Mutations at the interface of a nanobody and a Leucobacter transcriptional regulator

The target is a helix-turn-helix transcriptional regulator from Leucobacter, or possibly one domain of it, with the sequence: MTKTKSVAAIEIGRRIREARQKLGISREDLSELSEMETTSIGRIERGESSPAVQSIVRLAFALETDPGQFISGITPDAYAPPSHQLKVRDLIRQRREQFGNGG

The binder is a nanobody that starts from the sequence: QVQLVESGGGLVQAGGSLRLSCAASGSKRVFQIMGWYRQAPGKERELVAAITLGGITNYADSVKGRFTISRDNAKNTVYLQMNSLKPEDTAVYYCNFARRGLGWGPDSPDSYWGKGTPVTVSS

Computed backbone of the complex, before any changes:
């Protein structure tokens, strides 16, 4: 099942894509090197899937990168869905609109 | 199915230079590690130099500063520029390509060897 994007998944995917592009290889090449499906790599790079630790290790080895660099600096709040924050902001705005302008 | 074709070996005087080449034929796949080994008569095969897809290199201590490994990923070809050659460098040189490597050396799955190219360095 495709997971909802998170700030963490987007950033991890961006870092993996950047490492792949730096080596000048395709997702199909990375699929062969990492023994992962090309479609799975695509979803990871786009932030549509959160990679398991095993996936991070396989990708890092194939990309000649320290696996820690894909997750460095990511905090637990980066896994909160963006819609959660937008919903809180929407609720604050909606309350102000209810009481502020009656509109 | 993958065949490695070496070239560039031969006879050279001490202090001279040679450039070895090794290309993979019959394959478009990416090789994570390419390298060169050598075996002198009566001695065990030893690593000379290896290079990864991203350009990380490893050299035997005996050749550091004299030999340079490089690769052309588009041609699936590895090169060994051998400068300041010594009689001790006399050996048969073998290229080794590995699709995936967990470390340096010939034990990787999907590892392939060339037939070897002799290098003789006369004093």
């Amino acid at each position: 099942m495709t997971k909802t994007k998170s700030v963490a998944a987007i950033e991890i995917g961006r870092r993996i894509r950047e490492a792949r592009q730096k080596l000048g290889i395709s997702r199909e090449d990375l699929s062969e090197l990492s023994e992962m499906e090309t479609t799975s790599i695509g979803r990871i790079e786009r932030g549509e899937s959160s990679p398991a630790v095993q996936s991070i290790v396989r990708l890092a080895f194939a990309l000649e990168t320290d696996p820690g660099q894909f997750i460095s600096g990511i905090t637990p709040d980066a896994y909160a869905p963006p819609s959660h924050q937008l919903k809180v902001r929407d609720l604050i705005r909606q309350r102000r609109e209810q009481f502020g302008n009656g509109g | 199915q993958v065949q490695l074709v070496e070239s560039g070996g031969g006879l050279v005087q001490a202090g001279g230079s040679l450039r070895l080449s090794c290309a993979a034929s019959g394959s478009k796949r990416v090789f994570q590690i390419m390298g060169w080994y050598r075996q002198a008569p009566g001695k065990e095969r030893e690593l000379v130099a290896a290079i990864t897809l991203g350009g990380i290199t490893n050299y035997a201590d005996s050749v550091k500063g004299r030999f340079t490994i490089s690769r052309d990923n588009a041609k699936n070809t590895v090169y060994l520029q051998m400068n300041s050659l010594k009689p001790e460098d006399t050996a048969v040189y073998y290229c080794n390509f590995a699709r995936r490597g967990l470390g340096w050396g010939p034990d990787s799955p999907d590892s392939y060897w060339g037939k070897g190219t002799p290098v003789t360095v006369s004093s």

Numbering is sequential along each chain and follows no antibody scheme. The target site combines hydrophobic residues (Leu23, Ile25, Leu33, Phe61) with acidic ones (Asp29, Glu32, Glu64), mostly on helices. All structures and effects on binding are computational judgments drawn from a predicted interface, and none is measured. Each trial mutates the incumbent, the best design so far, and is compared with it.

Trial 1 combines Q32Y and R100K, which probably leave the binder holding the target far less tightly. In the incumbent, Gln32 of CDR1 only grazes the target, while Arg100 of CDR3 rests on target Leu33 and forms a salt bridge with Glu35. The variant cannot be placed reliably, and neither mutation can be singled out.

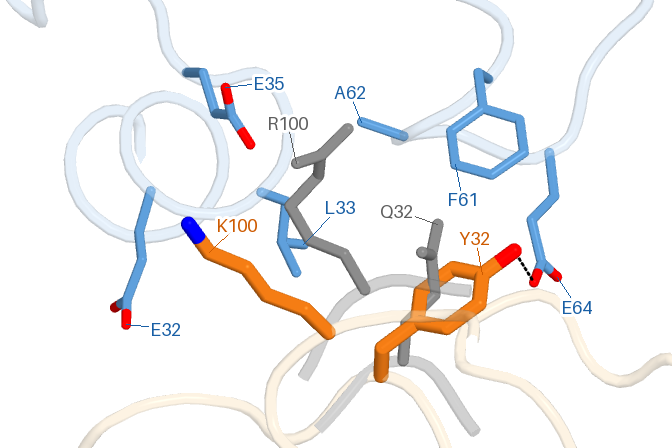
Q32Y and R100K are shown near target Leu33, Glu35 and Phe61, with old side chains gray, new ones orange and target residues blue. The close-ups each come from a single predicted structure, whose polar contacts are dashed; some don't hold up in repeat predictions, and the text doesn't count them.

In trial 2, L53N and R100S are predicted to render the binder much less potent at binding. The backbone of Leu53 in CDR2 originally hydrogen-bonds to target Glu64. No dependable pose emerges, although a short, neutral serine could not reproduce the salt bridge to target Glu35.

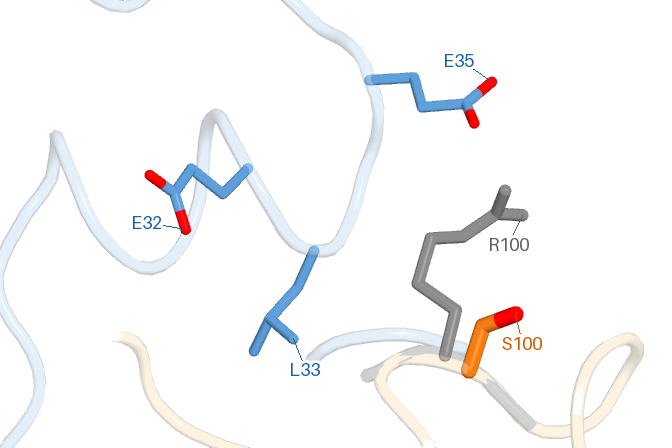
R100S is overlaid on the earlier pose beside target Glu32, Leu33 and Glu35.

For trial 3, the model suggests that T52I with L53F leaves affinity far lower than before. Isoleucine lacks the hydroxyl with which binder Thr52 hydrogen-bonds to target Glu64, and phenylalanine adds bulk next door. Either may explain why the variant finds no clear placement.

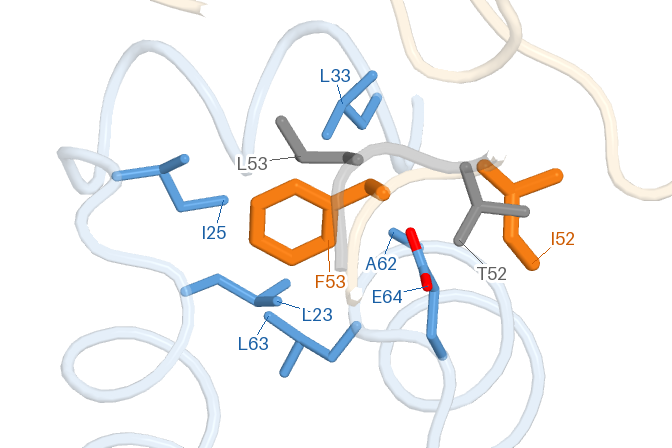
T52I and L53F are overlaid on the earlier pose near target Leu23, Ile25 and Glu64.

Trial 4 introduces Q32R and R99L; predicted binding is roughly preserved. Both binder positions go from marginal to closer contact, Arg32 against target Phe61 and Leu99 against target Glu32. Binder Arg100 gains a hydrogen bond to the target Glu32 backbone, but binder Val30 loses its packing against Leu33. The incumbent stays.

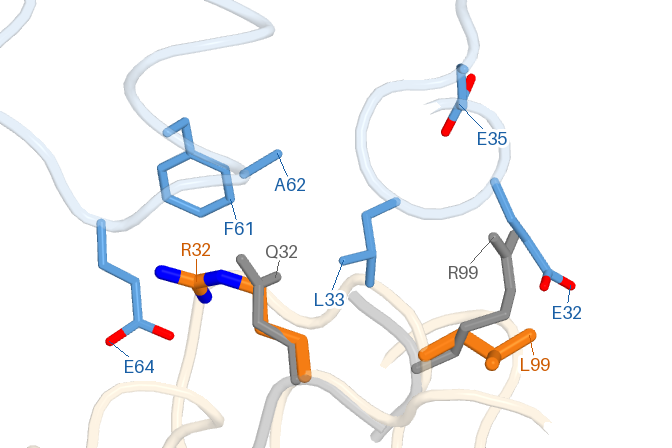
Q32R and R99L are shown with target Glu32, Leu33 and Phe61.

In trial 5, the variant with Q32R alone is expected to bind about as well as the incumbent. The arginine hydrogen-bonds to the backbone of target Phe61, so it appears to fit, but it brings no clear benefit and is not kept.

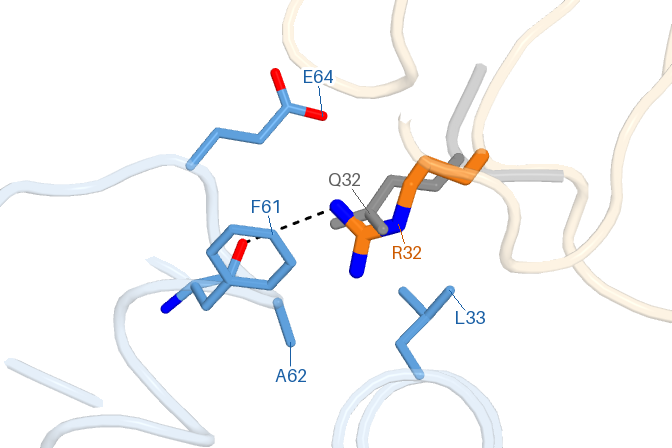
Q32R is shown with target Leu33, Phe61, Ala62 and Glu64.

The R29K and R100K variant of trial 6 binds the target worse, probably. Binder Arg29 only brushes target Glu32 beforehand, and the variant's position is uncertain. Both mutations conserve charge, which suggests that arginine's reach or hydrogen-bonding geometry matters at one or both positions.

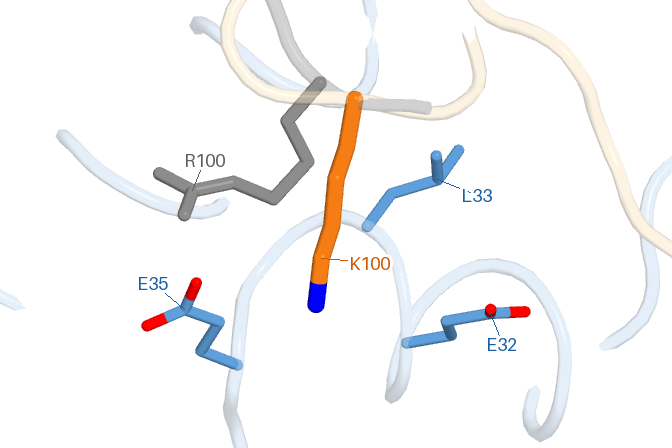
R100K is shown with target Glu32, Leu33 and Glu35.

In trial 7, G54W and R100L probably leave the binder attached far less tightly. The backbone of binder Gly54 hydrogen-bonds to target Glu64 in the incumbent, and the variant has no trustworthy pose. Tryptophan may crowd that close approach, while leucine cannot pair with the charge of target Glu35.

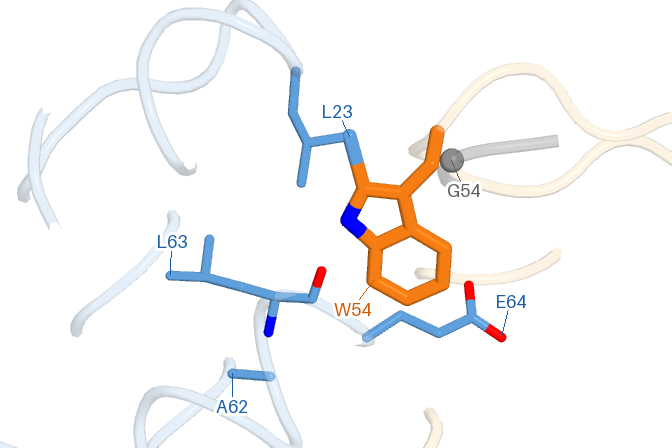
G54W is shown with target Leu23, Leu63 and Glu64.

In trial 8, A98G renders the binder neither more nor less potent in modelled binding. Neither residue at this CDR3 position touches the target steadily. Binder Arg29 gains packing against target Glu32, but the mutation is not carried forward.

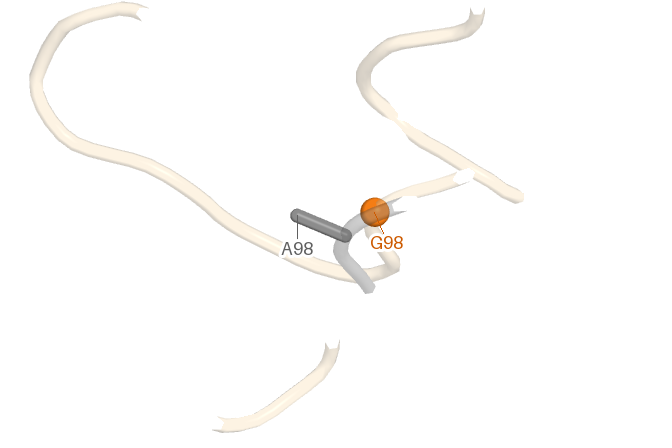
A98G is shown with no target residue near enough to draw.

For trial 9, the model suggests that L53T leaves affinity much lower than before. The hydrogen bond from binder Leu53 to target Glu64 uses the backbone, so it does not explain why the variant lacks a reliable pose. A polar side chain may be ill suited to the nearby target Leu23 and Ile25.

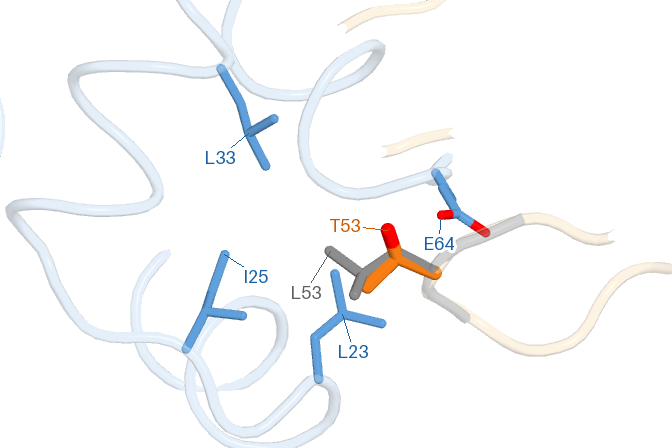
L53T is overlaid on the earlier pose near target Leu23, Ile25 and Glu64.

Trial 10 introduces V30I and T52R; predicted binding is enhanced. Binder Ile30 lies against target Asp29 and Leu33, as valine did. Binder Arg52 replaces threonine's hydrogen bond to target Glu64 with packing and a salt bridge, and binder Arg100 gains contact with Phe61. Charge pairing is a plausible contributor, though this trial does not separate the mutations. Both enter the new incumbent.

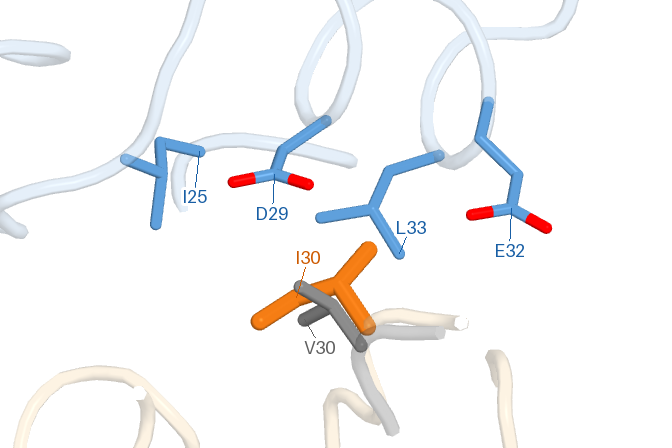
V30I is shown with target Ile25, Asp29, Glu32 and Leu33.

In trial 11, the Q32Y variant is expected to bind far worse. Binder Gln32 now sits against target Leu33 and hydrogen-bonds to the backbone of Phe61 and Ala62. With tyrosine there is no convincing pose, perhaps because a rigid ring cannot fit where flexible glutamine and arginine can.

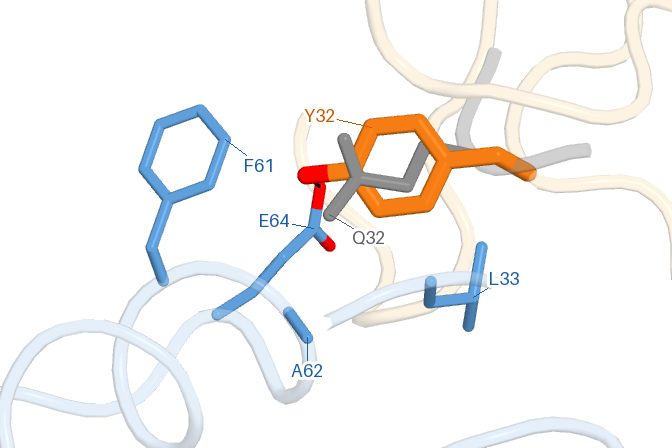
Q32Y is shown with target Leu33, Phe61 and Ala62.

The G54K and G101W variant of trial 12 binds much worse, probably. In the incumbent, Gly54 bonds through its backbone to target Glu64 and Gly101 lightly touches target Phe61. The variant cannot be positioned with confidence, and a large side chain in place of either glycine could clash or reshape its loop.

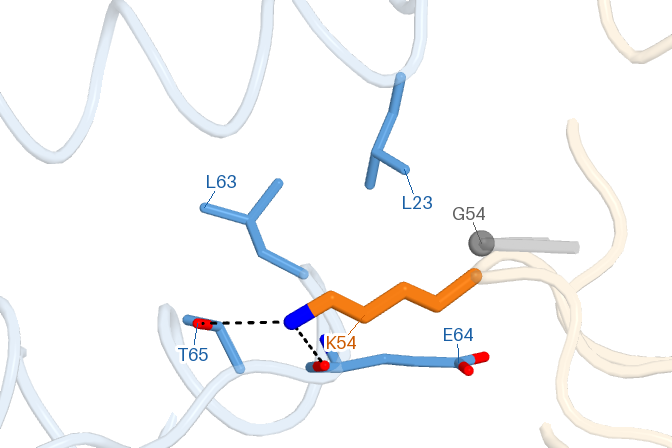
G54K is shown with target Leu23, Leu63, Glu64 and Thr65.

Trial 13 combines K28R, Q32R and L53V, which probably leave the binder holding the target more tightly. Binder Arg28, like the lysine, only grazes target Asp29. Binder Arg32 stays against target Leu33 and hydrogen-bonds to its backbone, in place of glutamine's bonds to Phe61 and Ala62. Binder Val53 contacts target Glu64, whereas leucine had come to rest on Leu23 and Ile25.

Elsewhere, binder Ile30 gains contact with target Glu32 and framework Asn73 with target Ile25, while binder Arg100 loses both its Glu35 salt bridge and its Phe61 contact. The interface appears to shift, and no single mutation can be credited. All three pass into the incumbent.

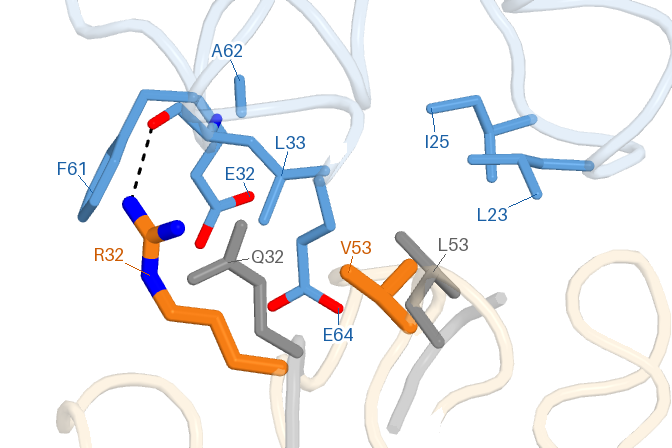
L53V and Q32R are shown with target Leu23, Ile25, Leu33 and Glu64.

In trial 14, R52L and G55E are computed to render the binder far less potent at binding. Binder Leu52 still touches target Glu64 but forms no salt bridge. Binder Glu55 makes a backbone hydrogen bond to Glu64, which glycine scarcely touched, yet may also repel it. Among other binder residues, Val53 trades packing for a backbone bond to Glu64, Ile56 gains contact there, and Ile30 and Arg99 lose their hold on target Glu32.

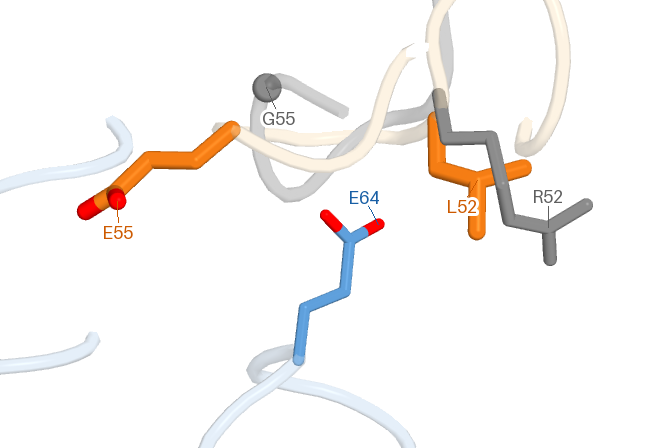
R52L and G55E are shown with target Glu64.

For trial 15, the model suggests that R32Y, R52Q and G55D leave affinity far lower than before. The mutations remove the arginines that engage target Leu33 and Glu64 and add an acid near Glu64. No reliable pose results, and tyrosine alone might account for that, given trial 11.

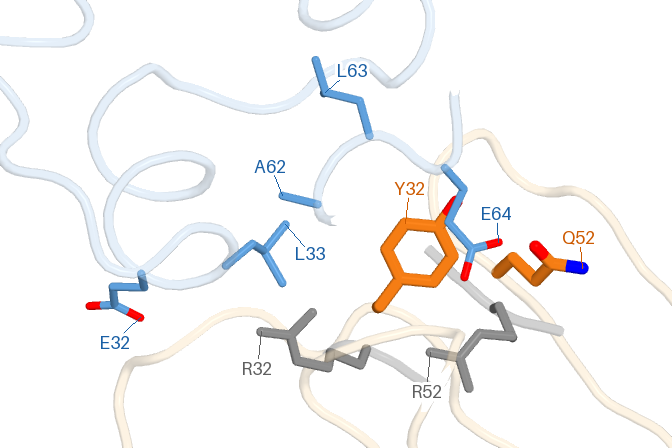
R32Y and R52Q are shown with target Leu33, Ala62 and Glu64.

Trial 16 introduces the reversion R52T; predicted binding is diminished. Threonine hydrogen-bonds to target Glu64 in place of arginine's packing and salt bridge. Binder Arg32 gains contact with target Phe61, and binder Val53 a backbone bond to Glu64, apparently without compensating. This single mutation isolates a benefit of Arg52, which is retained.

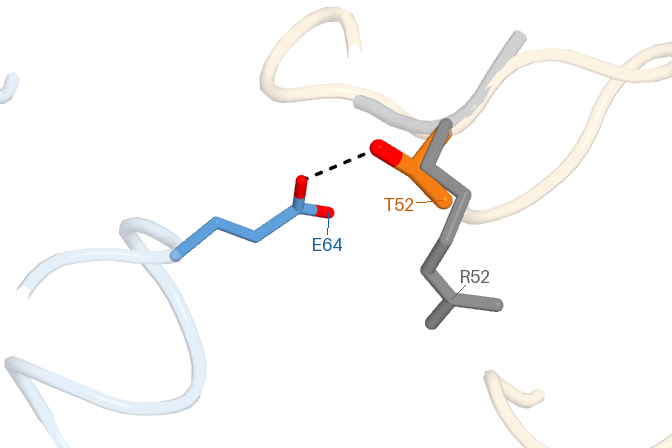
R52T is shown with target Glu64.

In trial 17, the R29H, I30N and G54R variant is expected to bind far worse. The incumbent's Arg29 forms a salt bridge with target Glu32, its Ile30 lies across Asp29, Glu32 and Leu33, and its Gly54 bonds to Glu64. The variant has no settled pose, and lost charge, lost hydrophobic surface or crowding could each contribute.

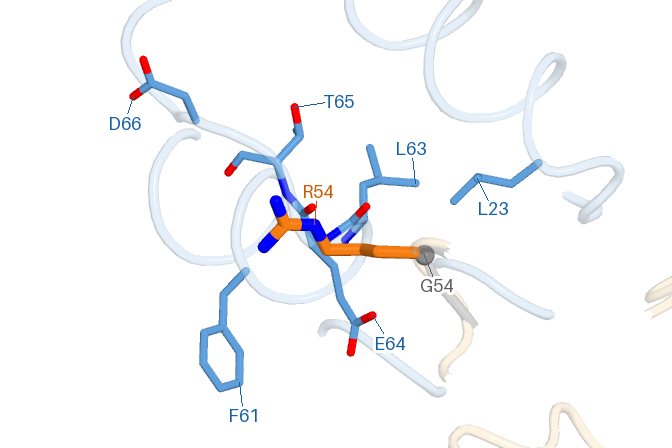
G54R is overlaid on the earlier pose near target Leu63, Glu64 and Asp66.

The R29I and G54S variant of trial 18 binds much worse, probably. Isoleucine cannot keep the salt bridge to target Glu32, and even serine may disturb the binder backbone that meets target Glu64. With no credible pose, the two effects remain unresolved.

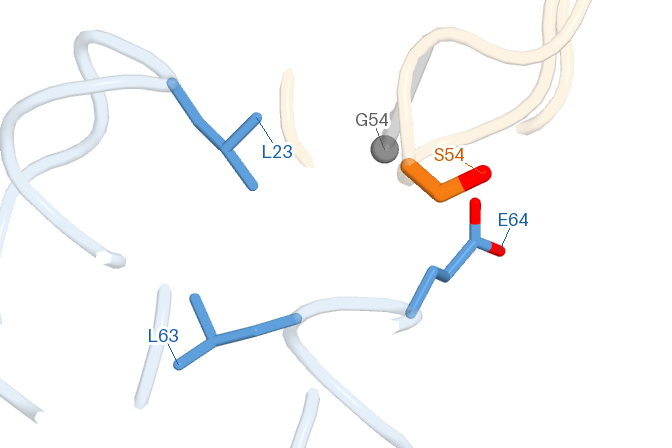
G54S is overlaid on the earlier pose near target Leu23, Leu63 and Glu64.

In trial 19, R99L probably leaves the binder gripping the target more tightly. Binder Arg99 forms a salt bridge with target Glu32, which leucine hardly touches, so the contacts do not explain the gain. The same mutation made little difference alongside Q32R in trial 4, suggesting that its value depends on the surrounding sequence. It joins the incumbent.

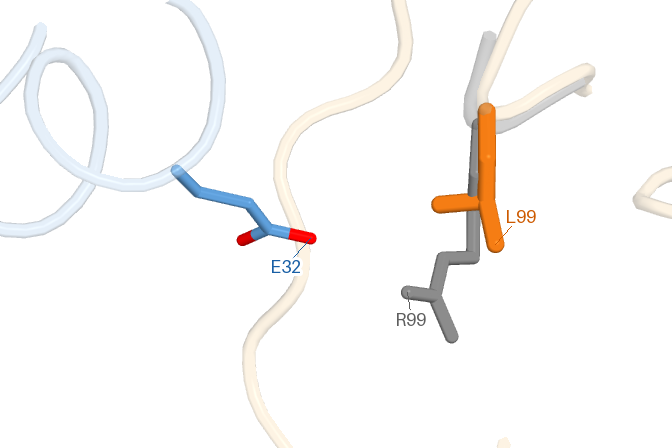
R99L is shown with target Glu32.

The best design overall carries K28R, V30I, Q32R, T52R, L53V and R99L. It is predicted to bind far better than the starting design, with moderate confidence in the modelled interface. Its sequence is: QVQLVESGGGLVQAGGSLRLSCAASGSRRIFRIMGWYRQAPGKERELVAAIRVGGITNYADSVKGRFTISRDNAKNTVYLQMNSLKPEDTAVYYCNFALRGLGWGPDSPDSYWGKGTPVTVSS

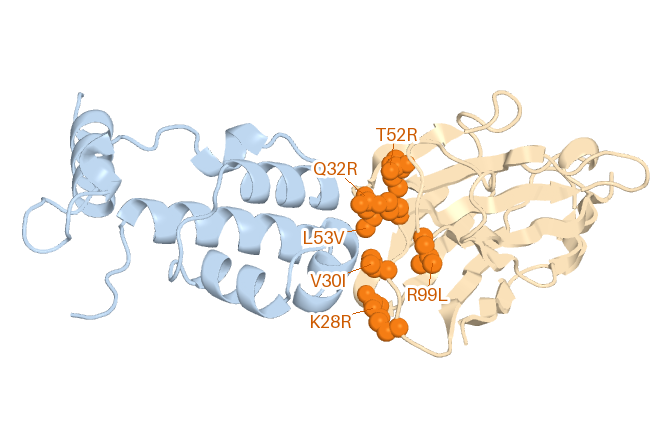
The final complex is shown with the target pale blue, the binder pale orange and side chains that differ from the start as orange spheres.

The predictions favor a binder that meets this target's acids with arginines and covers the neighboring hydrophobic surface. In CDR1, Arg28 and Arg29 pair with target Asp29 and Glu32, while hydrophobic Ile30 and flexible Arg32 cover target Leu33. In CDR2, Arg52, Val53 and the Gly54 backbone converge on target Glu64, with the most direct support for arginine at 52. In CDR3, Leu102 rests on target Phe61, and leucine is preferred to arginine at 99 in this background. Framework Asn73 and Ala74 add contacts along target Leu23 to Ile25, although neither they nor Leu102 were varied.

The predictions most clearly disfavor tyrosine at binder position 32 and threonine at 53, where an aliphatic side chain appears to suit best. They also argue against replacing binder Gly54 or Arg29, placing an acid at 55, or removing Arg100 while it pairs with target Glu35, although each of these cautions rests only on combined mutations.